# Fitting a helical minibinder to a KTSC domain-containing protein

A surface of strands and loops that mixes acidic side chains with exposed aromatic and aliphatic ones poses a double problem: a binder must cover the greasy groups without leaving the polar ones short of partners. The target here, a KTSC domain-containing protein from Chlamydiales bacterium 38-26, offered such a site to a 94-residue minibinder. All structures and binding outcomes below were computed, and none was measured.

Target sequence: MENRKSITCGIGFADSEALSFKSDKDTVTVYLQAWNGVILKIEFIDYLCFFNLNTQYISDLCENSTGDLLQKVLDRHYQEIPFDHGYKLYQFIDISDDPVTEIVCKNLLITDVKDYP

Starting binder: MNEEDEDEFIDLIMAAMKYGGVVRRLKELLREEVGDDEEVRRIFEAYKEFRLGSIKAMMGGDRAVARAIARRYLSEETLEILKALFRRVLREAQ

Folding the sequences together gives this model.
Amino acid sequence: MENRKSITCGIGFADSEALSFKSDKDTVTVYLQAWNGVILKIEFIDYLCFFNLNTQYISDLCENSTGDLLQKVLDRHYQEIPFDHGYKLYQFIDISDDPVTEIVCKNLLITDVKDYP
Amino acid sequence: MNEEDEDEFIDLIMAAMKYGGVVRRLKELLREEVGDDEEVRRIFEAYKEFRLGSIKAMMGGDRAVARAIARRYLSEETLEILKALFRRVLREAQ
């Protein structure tokens, strides 16, 4: 049914509160407060697509190597899609198990930050 | 429902928060255990209402508030079903 894989970074994303979703032309930046109060900065550099329902609570962060949005974005980005293009669909999942924020990007960076700007 | 049952449920949820895919697995197990689609939907909606109302209390350690919200949204039968399912989720994750 779904091929999404949960991303782990030593802290689970269940019971996370999304503090902000910010984007400029090059980067999407998401700040989450994890269940234990730690603030995580999640960066998607050189993203191709950012879809956001602006949901308050997140139950999971997943990556997916397939999906309609990913395919549509790749079809737009490339004249001929390379076999090893490296793009994934990253999905923030809400408490209903629905993807509510989706980003097409090759990688993400997660850092533990002391201050929420 | 008594406080011990409610506290056990809260403890199970808090323990599960460390892992990924918890909500997806809970939905799968609920369908398997209950079978009836309408009943599955009702139980999962009650769970969602409980979680939405209780997230802040649980993060802040306010057990009295979390228990009160559990009593508001979950019947004794629903609570026992969810406890059993969370125990299975935790066994699988560990």
């Amino acid at each position: 049914m779904e091929n999404r894989k949960s991303i782990t970074c030593g802290i689970g994303f269940a019971d996370s509160e999304a503090l902000s979703f910010k984007s400029d032309k090059d980067t999407v930046t998401v700040y989450l407060q994890a269940w234990n109060g730690v603030i995580l900065k999640i960066e998607f550099i050189d993203y191709l697509c950012f879809f956001n329902l602006n949901t308050q609570y997140i139950s999971d962060l997943c990556e997916n190597s397939t999906g309609d949005l990913l395919q549509k974005v790749l079809d737009r980005h490339y004249q001929e899609i390379p076999f090893d293009h490296g793009y994934k669909l990253y999905q923030f999942i809400d408490i209903s198990d629905d993807p509510v924020t989706e980003i097409v990007c090759k990688n993400l960076l997660i850092t533990d930050v002391k201050d929420y700007p | 429902m008594n406080e011990e049952d409610e506290d056990e449920f809260i403890d199970l949820i808090m323990a599960a928060m460390k892992y990924g895919g918890v909500v997806r697995r809970l939905k799968e197990l609920l369908r398997e255990e209950v079978g009836d689609d309408e009943e599955v939907r009702r139980i999962f909606e009650a769970y969602k209402e409980f979680r939405l109302g209780s997230i802040k209390a649980m993060m802040g350690g306010d057990r009295a508030v979390a228990r009160a919200i559990a009593r508001r949204y979950l019947s004794e039968e629903t609570l026992e079903i969810l406890k059993a399912l969370f125990r299975r989720v935790l066994r699988e994750a560990q």

In the starting model, binder Met17 on helix 1 lay against target Ala14, Asp15 and Trp35, and the backbone of binder Gly21 hydrogen-bonded to target Ser6 and Asp60. Helix 2 (Val23, Arg24, Lys27) and part of helix 3 (Phe44, Lys48, Leu52) met the target loop of Ile95, Ser96 and Asp97. Further along helix 3, Ile55 rested on target Tyr57, while Arg51 and Lys56 formed salt bridges with target Asp15 and Glu17, respectively.

Every edit was made in the binder. Each mutant was built from and compared with the best design so far, called the reference.

## 1. Met17 to Tyr, Lys18 to Pro, Leu85 to Ala

Per the model, Met17 to Tyr, Lys18 to Pro and Leu85 to Ala together probably enhanced recognition of the target by a large margin. Tyr17 kept the methionine's contacts with target Ala14, Asp15 and Trp35 and added a hydrogen bond to Asp15. A phenol suits such a patch, offering a ring to the nonpolar groups and a hydroxyl to the acid.

In the adjoining binder loop, Lys18 had grazed target Gly12 and Trp35, whereas Pro18 grazed only Gly12. Position 85, on helix 5, stayed clear of the target, and binder Lys27 stopped leaning on target Asp97. Tyr17 offered the most visible explanation, but the edits were not separated. All three were carried into the new reference.

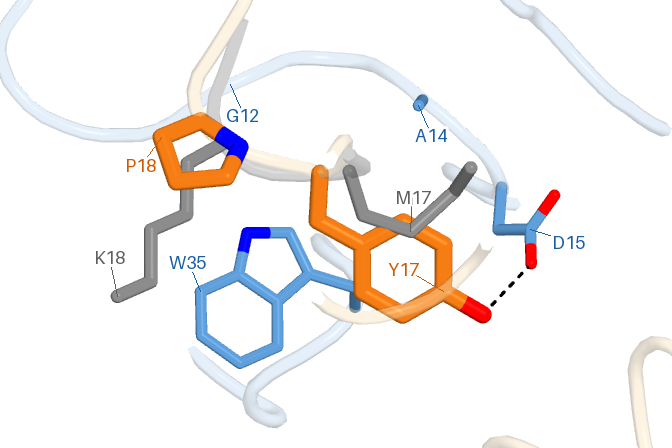
Met17 to Tyr and Lys18 to Pro near target Gly12, Ala14, Asp15 and Trp35, with old side chains in gray, new ones in orange and target residues in blue. In every panel, a dashed line is a polar contact in that particular model; the text goes by what most predictions agree on, which may be fewer bonds.

## 2. Tyr17 to Val

With Tyr17 changed to Val, the binder was predicted to bind the target far less readily. Valine still touched target Ala14 and Trp35 but lost both the packing and the hydrogen bond with Asp15. Binder Met14 settled against Trp35 without making up the difference. This lone edit suggested that position 17 needed reach and a polar tip as well as a nonpolar surface. The reference kept Tyr17.

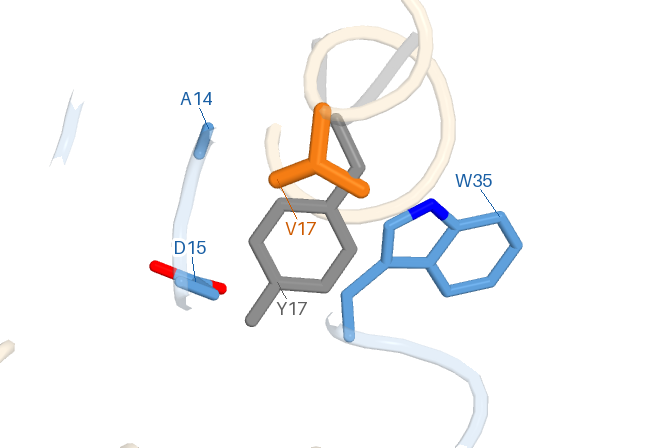
Tyr17 to Val beside target Ala14, Asp15 and Trp35.

## 3. Met59 to Ala

For the binder in complex with the target, Met59 to Ala was computed to enhance affinity. The methionine, on helix 3, had brushed target Asp15, Gln33, Ala34 and Trp35 without sitting firmly on any of them. Alanine only brushed Trp35. A long, flexible side chain may have cost more to accommodate at this rim than it returned, and alanine also favors helices. Ala59 joined the reference.

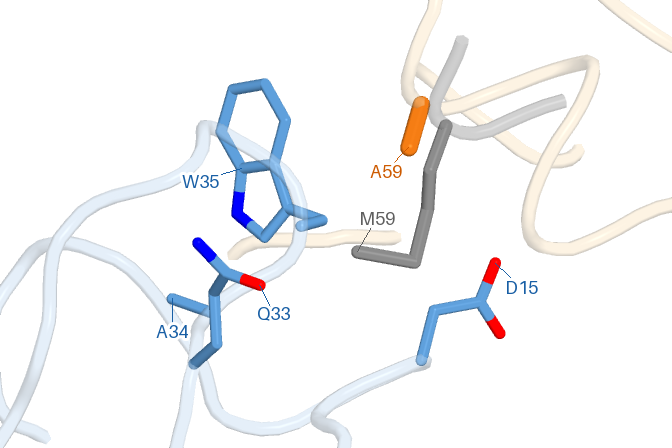
Met59 to Ala beside target Asp15, Gln33, Ala34 and Trp35.

## 4. Lys27 to Ser, Ala59 to Val

Adding Lys27 to Ser and Ala59 to Val was expected to make binding much weaker. Lys27 had hydrogen-bonded to the backbone of target Ser96, and the short serine no longer engaged the target. Val59 pressed on target Trp35 and Asn36.

The binder shifted as well. Its Pro18, Lys48 and Arg51 gained packing against target Trp35, Ile95 and Asp15, respectively, but Val23 left target Asp97, Phe44 left target Ser96, and Lys48 lost its hydrogen bond to Ser96. Either the missing lysine or the added bulk could have loosened the hold on that loop. Neither edit was kept.

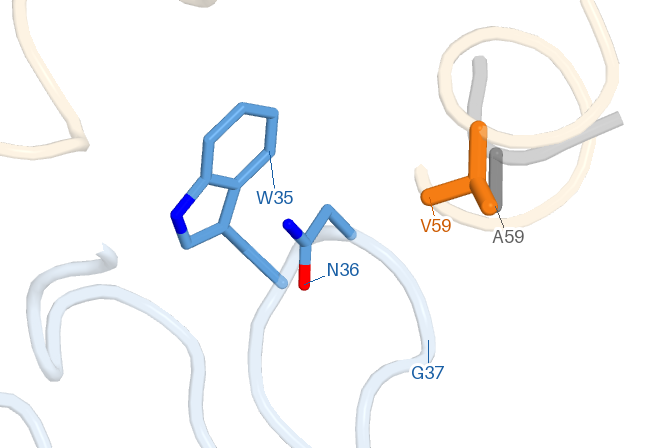
Ala59 to Val near target Trp35, Asn36 and Gly37, with the old binder laid onto the new pose.

## 5. Leu52 to Met, Ile55 to Val, Ala59 to Pro

Following Leu52 to Met, Ile55 to Val and Ala59 to Pro, the modelled binder bound far more weakly. Met52 still met target Ile95, and Val55 retained the isoleucine's contacts with target Asp15 and Tyr57. Pro59 sat more firmly on target Trp35, while binder Lys27 lost its hydrogen bond to the Ser96 backbone.

Proline lacks the amide hydrogen that a helix uses, so it may have distorted helix 3, although the other edits could also have contributed. The reference stood.

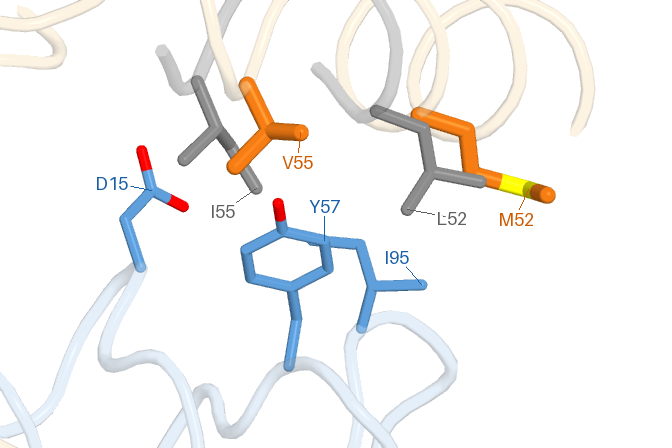
Ile55 to Val and Leu52 to Met with target Asp15, Tyr57 and Ile95.

## 6. Gly60 to Ala, Val65 to Arg

Per the model, Gly60 to Ala with Val65 to Arg probably improved recognition. Neither position 60 on helix 3 nor position 65 on helix 4 held a lasting contact with the target, before or after. Elsewhere, binder Val23 and Lys48 both came to rest on target Ile95.

The effect was presumably indirect. Alanine can steady a helix relative to glycine, and arginine adds positive charge to a binder facing an acidic site, but neither idea was tested alone. Both edits entered the reference.

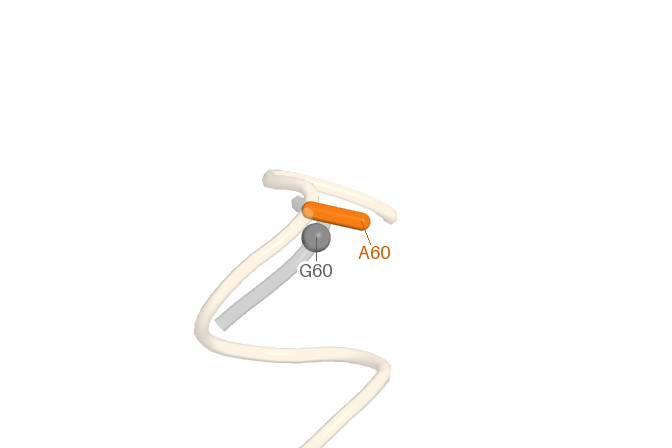
Gly60 to Ala, with no target residue close enough to be drawn.

## 7. Arg24 to Met, Arg51 to Glu, Ile55 to Val

Carrying Arg24 to Met, Arg51 to Glu and Ile55 to Val, the binder was predicted to bind far less readily, and it could not be placed on the target with confidence. In the reference, Arg24 formed a salt bridge with target Asp97 despite lying against the like-charged target Arg4. Arg51 paired with target Asp15, and Ile55 covered Asp15 and Tyr57.

Removing both salt bridges and putting an acid at a position facing Asp15 was a plausible cause, though the new contacts could not be read. The mutant was discarded.

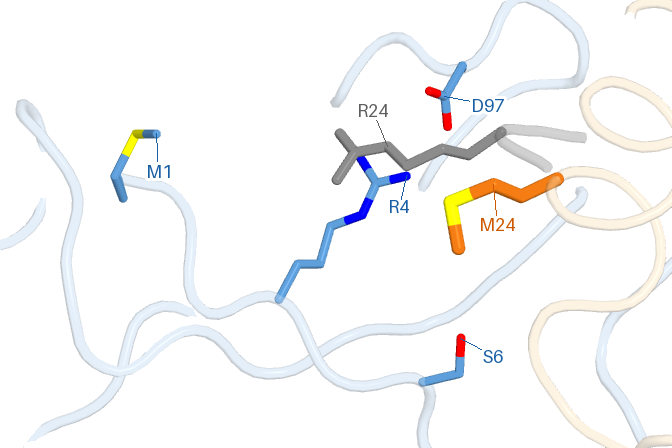
Arg24 to Met near target Met1, Arg4, Ser6 and Asp97.

## 8. Tyr47 to Arg

In the modelled complex, Tyr47 to Arg was a strongly affinity-reducing change. The tyrosine, on helix 3, had only skimmed target Ile95, and arginine made no sustained contact. Yet binder Val23 moved from target Ile95 and Asp97 to Ala14, and Lys27 lost its bond to the Ser96 backbone. Binder Met14 and Pro18 moved onto target Trp35.

So broad a response suggested that the ring helped to position the binder's own helices. Tyr47 was retained.

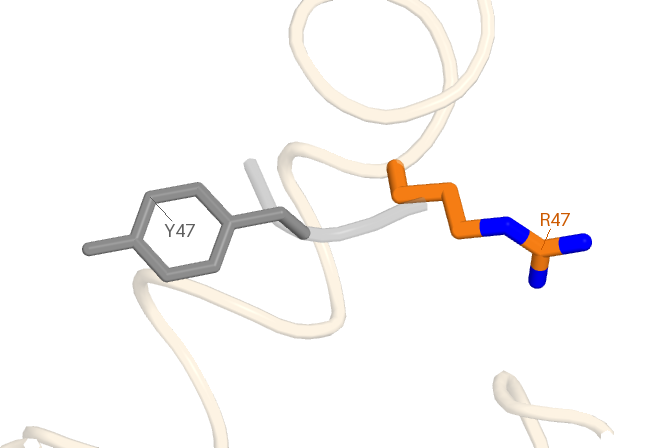
Tyr47 to Arg, with the old binder laid onto the new pose and no target residue close enough to be drawn.

## 9. Met14 to Lys, Val89 to Ile

Adding Met14 to Lys and Val89 to Ile made little difference to predicted binding. Position 14 on helix 1 and position 89 on helix 5 had no persistent target contacts in either form. Although Met14 had reached target Trp35 in some other mutants, the reference did not appear to rely on it. The edits were not carried forward.

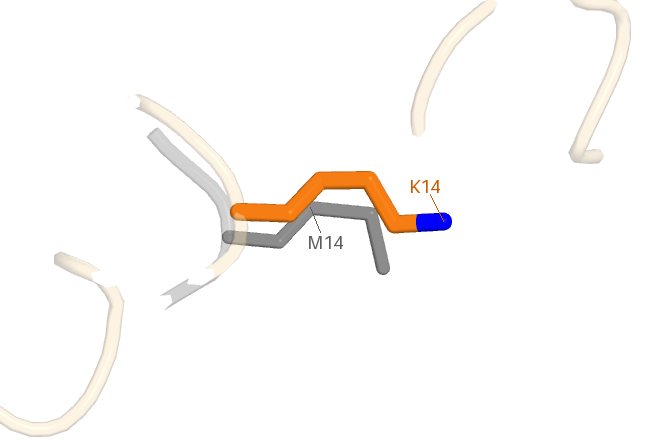
Met14 to Lys, with no target residue near enough to show.

## 10. Phe9 to Tyr, Val40 to Ala

Following Phe9 to Tyr and Val40 to Ala, binding was computed to be much weaker. Neither position, on helices 1 and 3 respectively, engaged the target before or after. Nevertheless, binder Val23, Lys27 and Phe44 lost contacts with target Ser96 or Asp97. Binder Met14 and Pro18 met target Trp35, and Val23 met target Ser59.

An added hydroxyl or a shortened side chain may have upset packing within the binder, but the contacts did not reveal the cause. The reference was unchanged.

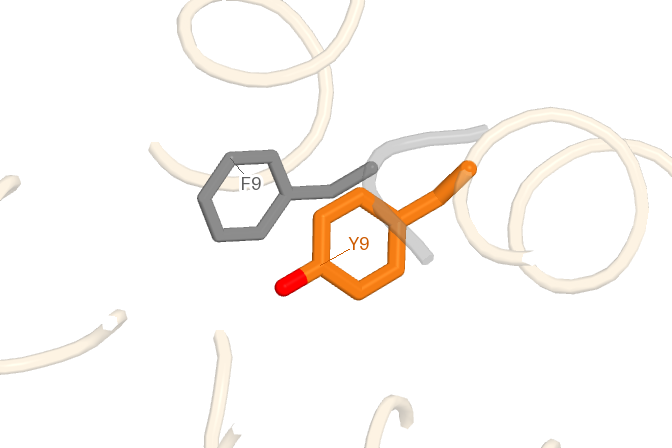
Phe9 to Tyr, with no target residue close enough to be drawn.

## 11. Tyr47 to Leu

Per the model, Tyr47 to Leu probably impaired recognition severely. The faint contact with target Ile95 disappeared, binder Val23 again left Ile95 and Asp97, and the Gly21 backbone lost its hydrogen bond to target Asp60. Binder Met14 and Pro18 turned to target Trp35, and the Pro18 backbone bonded to target Thr8.

Since neither a charged nor an aliphatic side chain could replace it, the tyrosine probably supported the binding face through its particular shape or its hydroxyl. It stayed in the reference.

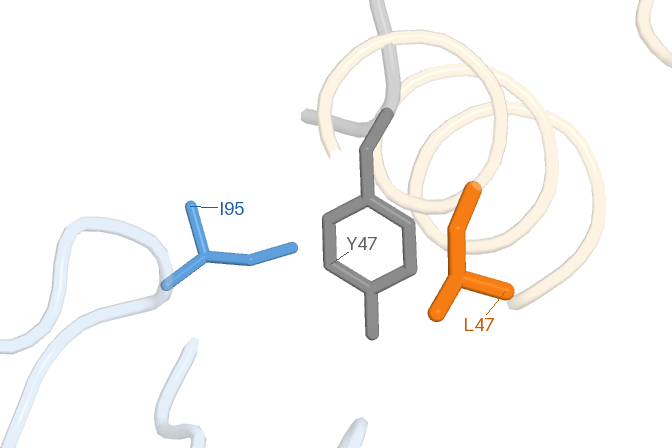
Tyr47 to Leu beside target Ile95.

## 12. Tyr17 to Phe, Phe44 to Val, Lys56 to Trp

With Tyr17 to Phe, Phe44 to Val and Lys56 to Trp, the binder was expected to bind far less readily, and no reliable arrangement of the complex emerged. The edits removed the hydroxyl available to target Asp15 and the ring that had rested on target Ser96. They also put a bulky indole where Lys56, by then, only skirted target Glu17 and Tyr57. Blame could not be apportioned, and none was kept.

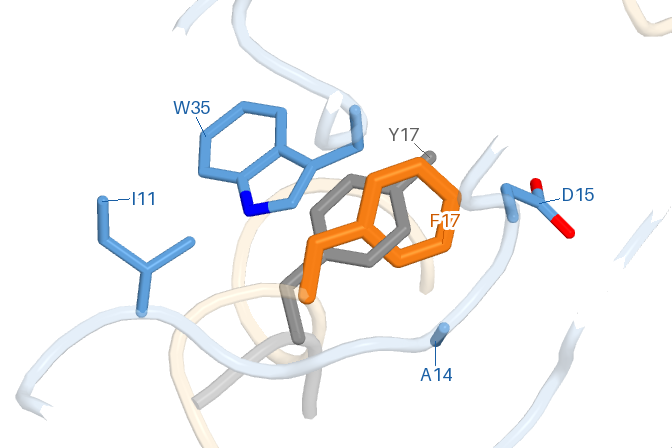
Tyr17 to Phe near target Ile11, Ala14, Asp15 and Trp35.

## 13. Phe86 to Leu

For the modelled complex, Phe86 to Leu was roughly affinity-neutral. Both side chains, on helix 5, stayed off the target, and the binder apparently tolerated the smaller hydrophobic residue. The reference kept Phe86.

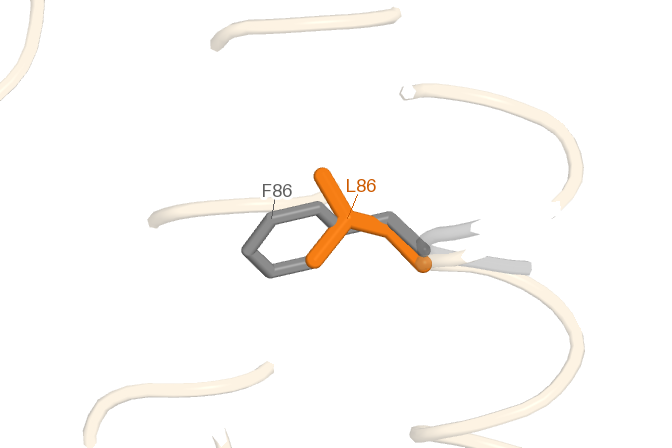
Phe86 to Leu, with no target residue near enough to show.

## 14. Tyr17 to Phe, Arg51 to Ile

Adding Tyr17 to Phe and Arg51 to Ile was predicted to make binding much weaker. Phe17 left the tyrosine's site for target Gly12, Ala34 and Asn36, forming a backbone hydrogen bond with Gly12. Ile51 touched target Asp15 but could not form a salt bridge.

Binder Met14, Ile55 and Ala59 found new contacts with target Trp35 or Ser16, while Val23, Phe44 and Lys48 lost packing against target Ser96 or Asp97. Depriving Asp15 of both polar partners plausibly let the binder slide, though the share of each edit was unknown. Both were dropped.

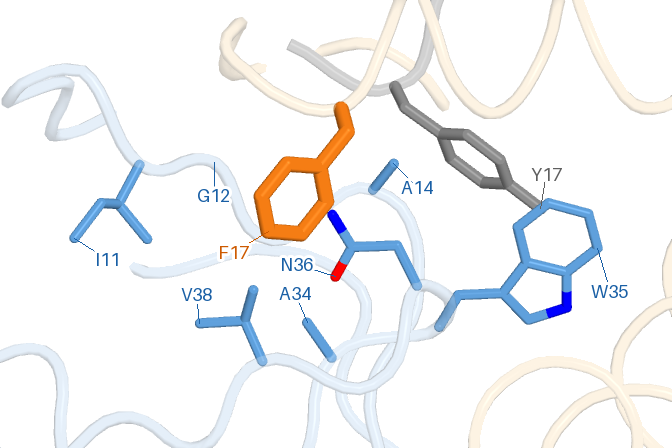
Tyr17 to Phe among target Ile11, Gly12, Ala14, Ala34, Trp35, Asn36 and Val38.

## 15. Glu80 to Arg, Phe86 to Leu

Following Glu80 to Arg and Phe86 to Leu, the binder was computed to bind about as strongly as before. Both positions lay on helix 5, out of contact with the target. As Leu86 alone had been neutral, the charge reversal seemed to add little. The reference was not replaced.

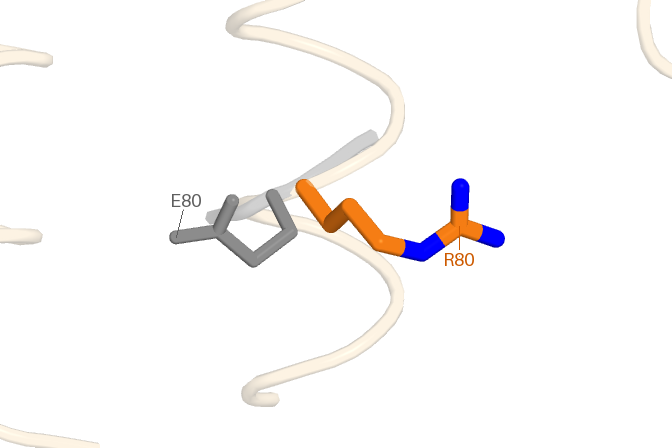
Glu80 to Arg, with no target residue close enough to be drawn.

## 16. Glu76 to Asp, Glu80 to Arg

Per the model, Glu76 to Asp with Glu80 to Arg probably left recognition intact. Neither helix 5 position engaged the target in either form, consistent with an outer surface where side-chain length and charge mattered little. The edits were not adopted.

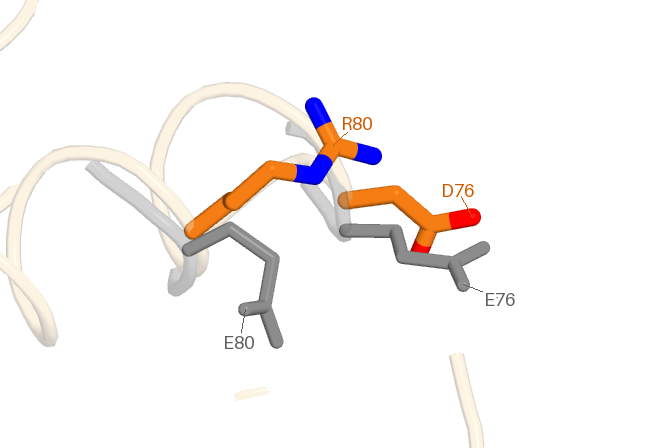
Glu76 to Asp and Glu80 to Arg, with no target residue near enough to show.

## The resulting design

The best design overall was mutant 6, which carried Tyr17, Pro18, Ala59, Ala60, Arg65 and Ala85. It was predicted to bind far better than the starting binder, with a confidently modelled interface.

Final binder: MNEEDEDEFIDLIMAAYPYGGVVRRLKELLREEVGDDEEVRRIFEAYKEFRLGSIKAMAAGDRARARAIARRYLSEETLEILKAAFRRVLREAQ

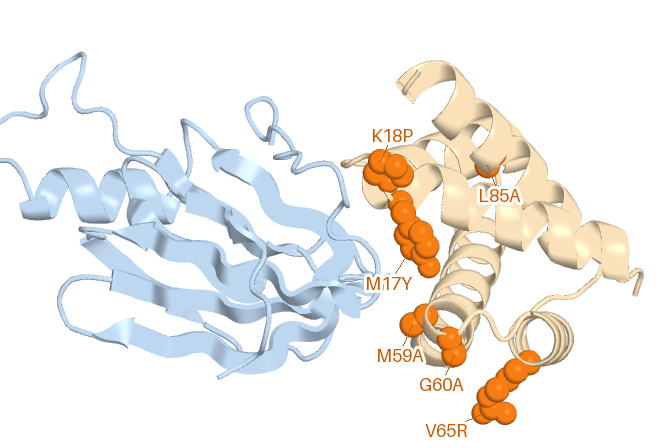
The whole final complex, with the target in pale blue, the binder in pale orange and side chains that differ from the start as orange spheres.

## What the predictions favored at this site

Around target Ala14, Asp15 and Trp35, the predictions favored tyrosine at binder position 17, combining ring packing with a hydrogen bond, and Arg51 as the counter-charge to Asp15. A small alanine suited position 59 at the rim, and aliphatic Leu52 and Ile55 covered target Tyr57.

At the target loop from Ile95 to Asp97, the favored design used Val23, Phe44 and Leu52 for nonpolar contact, Lys27 and Lys48 for hydrogen bonds to Ser96, and Arg24 for a salt bridge to Asp97. The backbone of binder Gly21 held target Ser6 and Asp60. Most of these roles were inferred from contacts and combined edits, whereas single edits supported Tyr17, Ala59 and the largely indirect contribution of Tyr47.

The predictions argued against stripping Asp15 of its polar partners, replacing Tyr47, or trading the hold on the Ile95 to Asp97 loop for extra contact with Trp35. The helix 5 positions tested were tolerant, but the result with Phe9 and Val40 showed that a residue could matter without touching the target.